# Mutations in a minibinder against a Bpu10I family restriction endonuclease

The target is a Bpu10I family restriction endonuclease from Cyanophyceae.

Target sequence: MIQSFDPEFQDYKLIKSHLGYVCAECKTNLDKAMFQEAVATSRDLKIAVPGSLYFLICEFLDMAPISIISTQIDDVLIVRKTKRMSSNIRQEYRTPEERQLHRQEYLDFLDSSKYYPDVFQRMIDKIQVLIDNTSPSMENVLDQGHF

Starting binder: GLADAVRMRVRARPDPDGEEITLEIEIELLRPLSPEERRELLDELIEFVQSAFRGRRVKRIIIRFRPASSRRRR

Folding the sequences together gives this model.
């Protein structure tokens, strides 16, 4: 992470040369422990790179949803819009006989677990805002009356 | 077009022990982008993000947007 500002040093351009910084952490199954780790990581990122975006992306949700408004996480994205199979259900299907009996249910679960592009669009929309706001022009600012 | 306005570099960095990678995408904006060019760029980023879950074990994606080093702006 580049933290320093030094206008006389050539490496100061690393701090000045970033219009935006985006980090996305990717998990197959998002549980509460991983979420709490992301809360800490997002805080550390935003301290190190003010104005950065931090996304937590997972295929399957394995926690109860909670508000992120008090965290530095910009969004939590569940790209398959699906919960992980319950551990109680998975224990119920542990023996070969139980798995054979419920094979069609398991295959249906896999077939229903697709990626949803509209979830990714949420991240892209926030990146668009970042890009739009990193190079304000005097003409636009005076026209709109804010920046 | 977009090729004249953007310089993109993509680097995949594997973990030493793992099969997981970090994707680093550096995007240099050589000039201000038109609305159409912004949409094209964002469409390409969507495809990179989606690929993280289809064919590779990607644990982290880092995207850096950088301004052009331009003397004309001074």

All structures and effects described here are computed predictions, and real binding may differ.

## The third strand and neighbouring helix

The binder bearing F53M+R60H is predicted to stick to the target less well than the starting design, which remains the incumbent. On the binder's helix, F53 packs against target C26, I57, E59, Y115 and F120, whereas methionine reaches only C26 and I57. On its third strand, H60 gives up arginine's salt bridge to target E25 and its contact with C23. The pose shifts, and either mutation could be responsible.

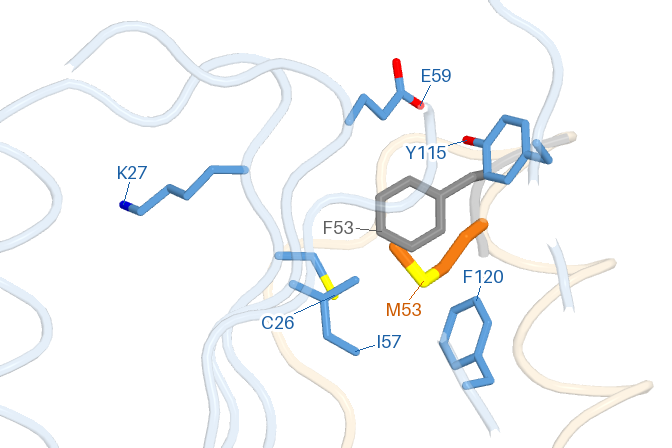
F53M beside target C26, I57, Y115 and F120, with the old side chain gray, the new one orange and target residues blue. In every panel, a dashed line is a polar contact in that particular model; a bond that most other predictions lack is treated as absent in the text.

The R60F+P67R candidate has improved predicted binding and becomes the incumbent. F60 lies against both C23 and E25 of the target, so the salt bridge appears dispensable. R67 keeps proline's contact with target L19 and adds a backbone hydrogen bond to S17. Unlike proline, arginine has a backbone NH, which may help extend the strand pairing.

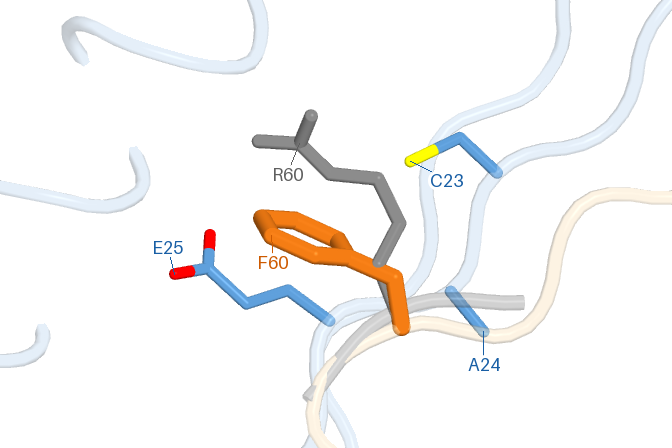
R60F with target C23, A24 and E25.

For I46F+F60L+I61V, expected affinity is compromised. The larger F46 adds target P117 to its helix contacts, but on the strand L60 loses target C23 and V61 no longer packs against C26. Thinner packing along the strand may outweigh the added contact.

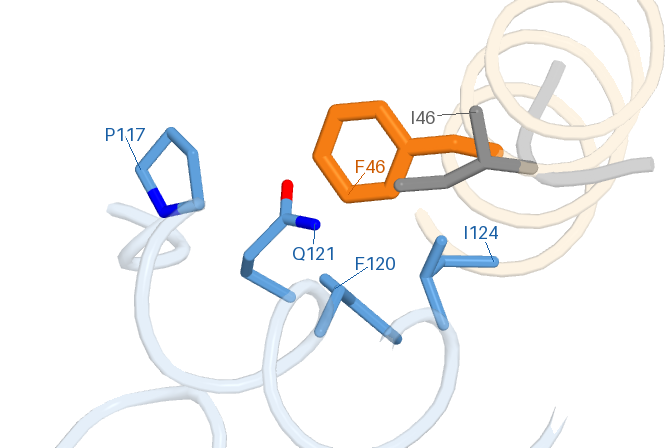
I46F with target P117, F120, Q121 and I124.

## Contacts along the target helix

With Q50H+F65Q, predicted affinity falls sharply. H50, on the binder's helix, touches target P117 and F120 just as glutamine does. Q65 preserves the strand's backbone hydrogen bonds but loses I127 and I131 on the target helix, and binder L42 also loses I127. A polar amide probably suits this hydrophobic patch poorly.

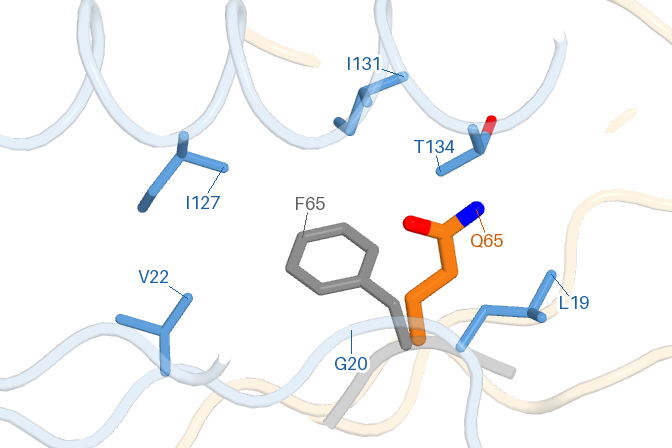
F65Q with target L19, G20, I127 and I131.

It would seem from the model that L45G+I46V leaves affinity far lower. Binder L45 only grazes target I124 and I127, and G45 makes no lasting contact, while V46 retains F120 and I124. The pose moves, and binder V49 loses target M123. Glycine may destabilize the binder's helix as well as removing hydrophobic bulk.

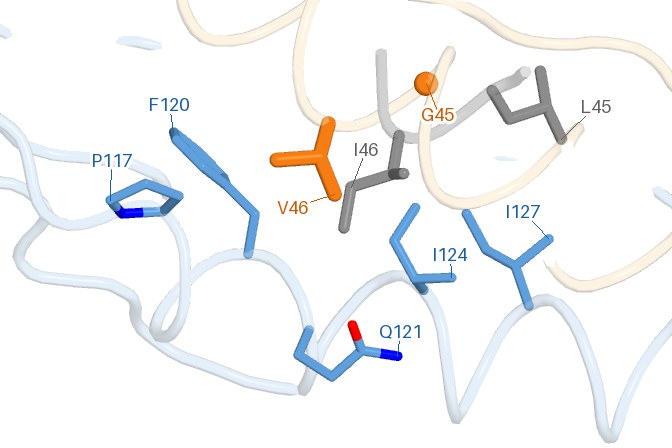
L45G+I46V with target F120, I124 and I127.

The modelled interaction of L41E+I63V loses much strength against the incumbent. E41 puts a charge on the binder's helix and drops leucine's light contact with target I131. V63 keeps the backbone hydrogen bond to target V22, while binder F53 loses target F120. These modest changes do not readily explain so large a decline.

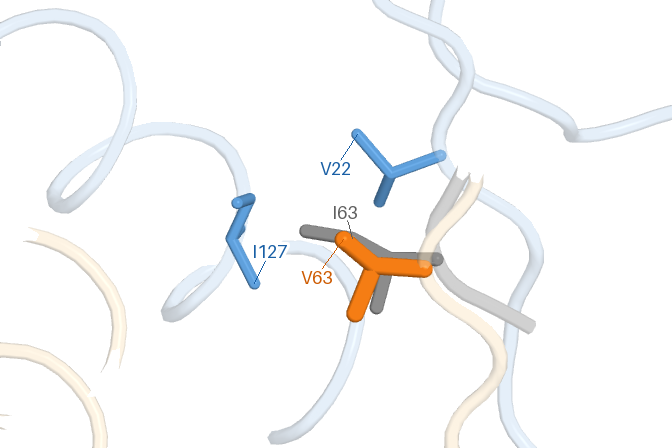
I63V with target V22 and I127.

The binder bearing L42I+V49H+F65G is expected to hold the target far less well than the incumbent. It has no reliable pose, so its contacts are unknown. In the incumbent, L42 and F65 both cover target I127 and I131, and V49 meets F120 and M123. Removing a ring, introducing a polar residue and adding β-branching to the helix could each disturb this packing.

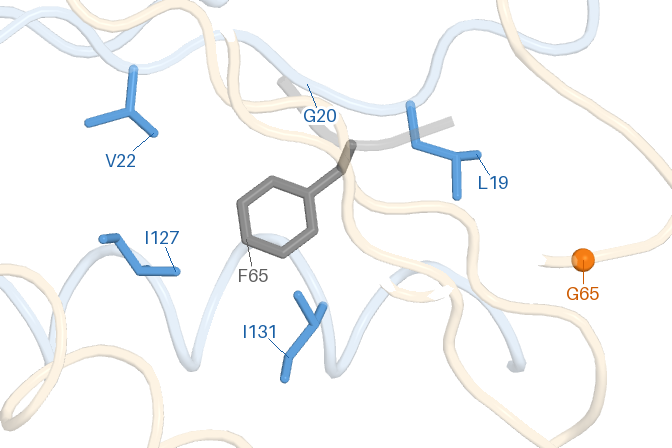
F65G, laid onto the incumbent's pose, with target G20, V22, I127 and I131.

The I46A+F53M candidate is essentially unchanged in predicted binding and is not carried forward. A46 keeps target I124 but loses F120, and M53 keeps C26 and F120 but loses I57 and Y115. Both positions evidently tolerate some trimming, suggesting that R60H contributes to the first candidate's decline, although the backgrounds differ.

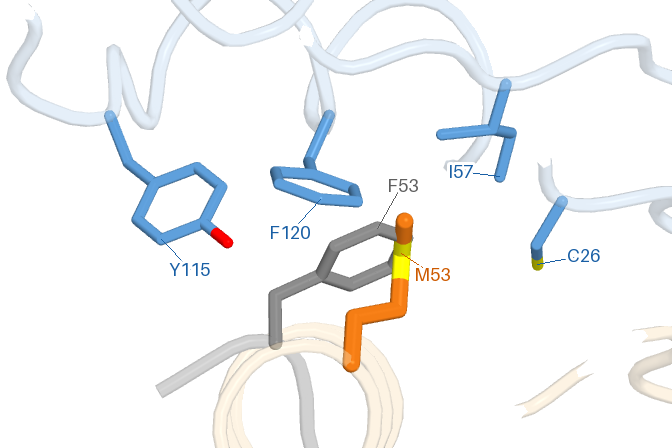
F53M with target C26, I57, Y115 and F120.

For L42I+L45Y+I61V, computed affinity is severely compromised, and no dependable pose emerges. Tyrosine may crowd the space where binder L45 approaches target I124 and I127, and valine shortens the side chain facing target C26. Both candidates containing L42I lack a clear pose, which casts suspicion on it without isolating its effect.

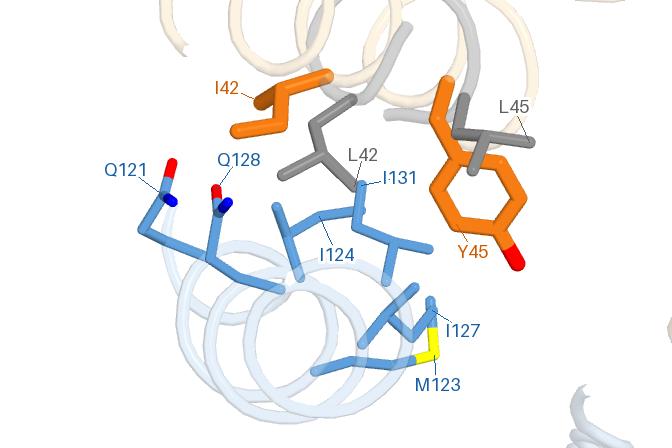
L42I+L45Y, laid onto the incumbent's pose, with target I124, I127, Q128 and I131.

## The binder helix and tail

With L42M+I46M+R71E, predicted affinity rises, and this candidate becomes the incumbent. M42 retains target I124, I127 and Q128 while losing I131, and M46 adds Q121 to F120 and I124. In the binder's tail, R71 lies near the like charge of target K13, whereas E71 forms no persistent contact. Flexible helix packing and relief of repulsion are both plausible contributors.

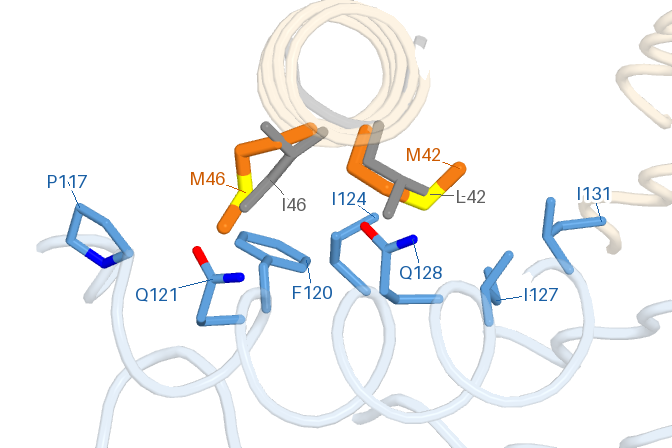
L42M+I46M with target F120, Q121, I124, I127 and Q128.

M42Q+M46A appears to leave modelled affinity much lower. Q42 hydrogen-bonds to target Q128 but loses I127, and A46 only brushes F120 and I124. Since alanine at 46 is tolerated in an earlier candidate, the likelier cause is reduced hydrophobic packing at 42, alone or combined with the smaller neighbour.

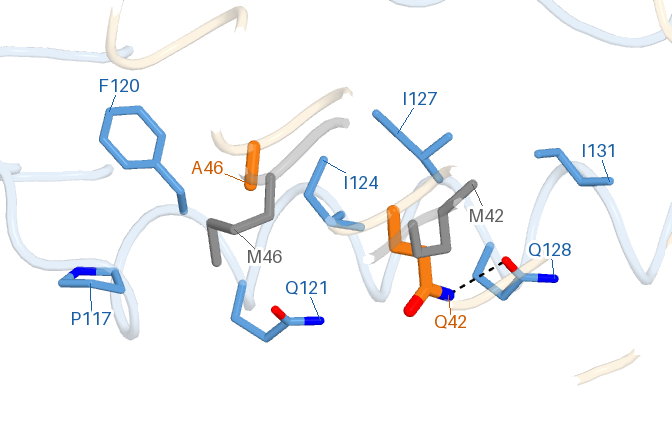
M42Q+M46A with target F120, I124, I127 and Q128.

The predicted interaction of F53G+R73K is far weaker than the incumbent's. Neither residue at tail position 73 holds a contact with the target. G53 loses all of phenylalanine's packing against target C26, I57, Y115 and F120, and the pose changes. Methionine can apparently fill this site adequately, but glycine probably cannot.

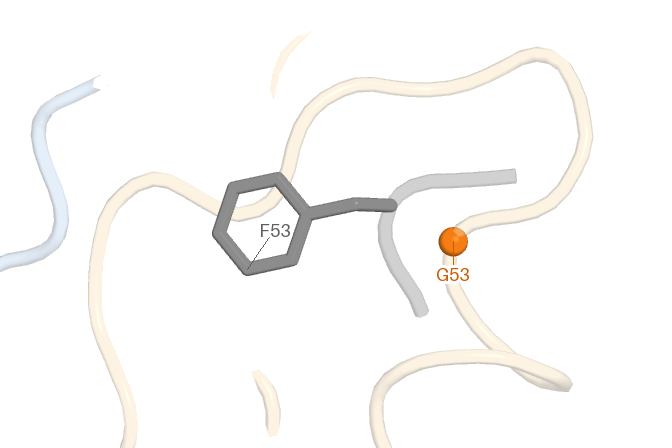
F53G, with the old binder laid onto the new pose and no target residue near enough to draw.

## The paired strands and adjoining helices

The binder bearing F65L+R67N is predicted to stick about as well as the incumbent, which is retained. L65 loses target I127 and the backbone bond to L19, but keeps I131 and reaches L130 and T134. N67 exchanges target S17 and L19 for a hydrogen bond to S135. Compared with glutamine and glycine, this suggests that position 65 needs hydrophobic bulk, though not necessarily a ring.

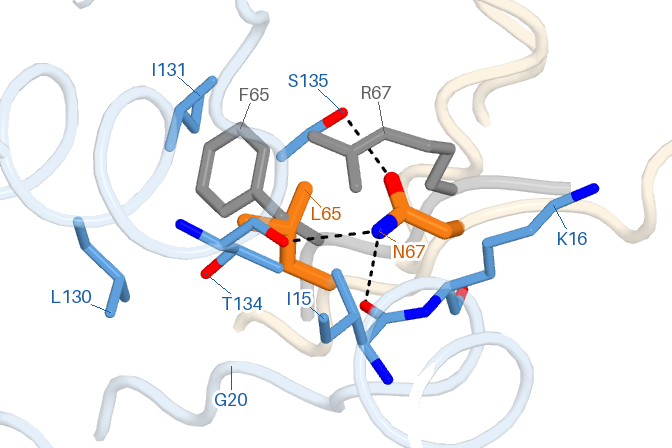
F65L+R67N with target G20, L130, I131, T134 and S135.

Expected binding is also about the same for Q50K+I62V, so the incumbent stands. K50 adds target P117 alongside F120, while the shorter V62 keeps Y21 but loses C23 on the target strand. These small changes may be unimportant or may cancel.

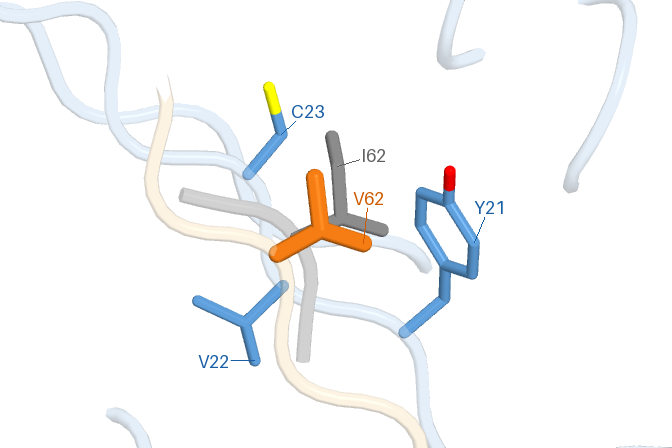
I62V with target Y21, V22 and C23.

For M42W+M46K, predicted affinity is improved, and the incumbent is replaced. W42 spans target I124, I127, Q128 and I131 and hydrogen-bonds to Q128. K46 gives up target F120 but packs against I124 and hydrogen-bonds to Q121. Binder F53 also trades target Y115 for C58 and E59. Both new side chains combine a nonpolar surface with a hydrogen-bond donor, which may suit a helix bearing isoleucines beside glutamines.

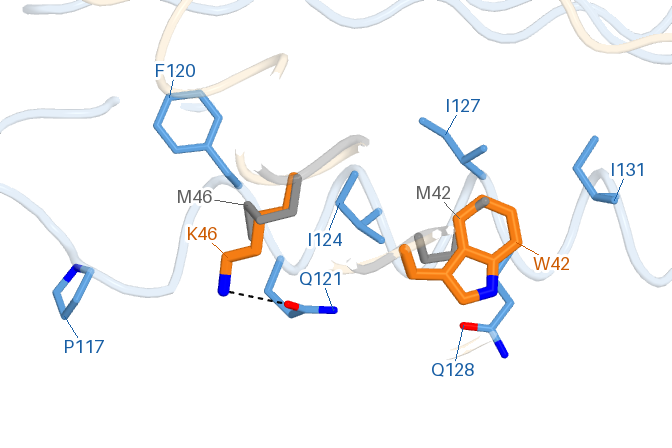
M42W+M46K with target Q121, I124, I127, Q128 and I131.

With I62H+R64K, computed affinity stays roughly where it is, and neither mutation is kept. H62 retains target C23 and swaps F5 for packing and a hydrogen bond with Y21. K64 rests against Y21 as arginine does. This part of the binder's strand seems permissive.

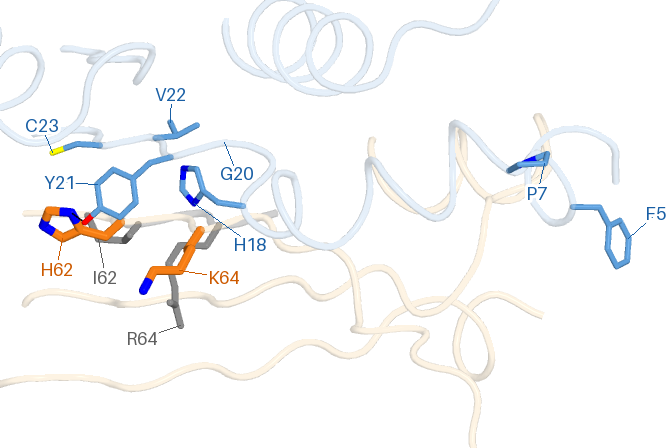
I62H+R64K with target F5, Y21 and C23.

## The interface as a whole

The best design is the M42W+M46K candidate, which differs from the start by L42W+I46K+R60F+P67R+R71E. It is predicted to bind far better than the start, with a confidently modelled interface.

Final binder: GLADAVRMRVRARPDPDGEEITLEIEIELLRPLSPEERRELWDELKEFVQSAFRGRRVKFIIIRFRRASSERRR

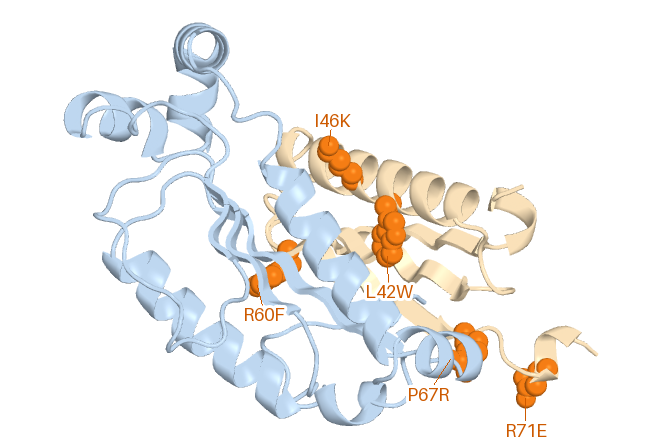
The final complex, with the target pale blue, the binder pale orange and side chains that differ from the start as orange spheres.

The predictions favor a binder whose backbone at 59, 61, 63 and 65 pairs with the target strand from L19 to C26, while its helix covers target F120 to D132. Binder position 42 does well with leucine, methionine or tryptophan against target I124 and I127, the best design pairing W42 with K46 to engage Q128 and Q121. Positions 53 and 65 need substantial hydrophobic side chains, facing target C26 and F120 and target I131, respectively. The favored design also has phenylalanine at 60 across target C23 and E25, and keeps L45, V49, I61, I63 and the salt bridge from R38 to target D132. Positions 46, 50, 62, 64 and 67 accept more variety.

Because mutations are only tested in combination, individual effects remain inferences. The predictions argue against glycine at 45, 53 or 65, glutamine at 42 or 65, isoleucine at 42, and shortening the strand isoleucines at 61 and 63.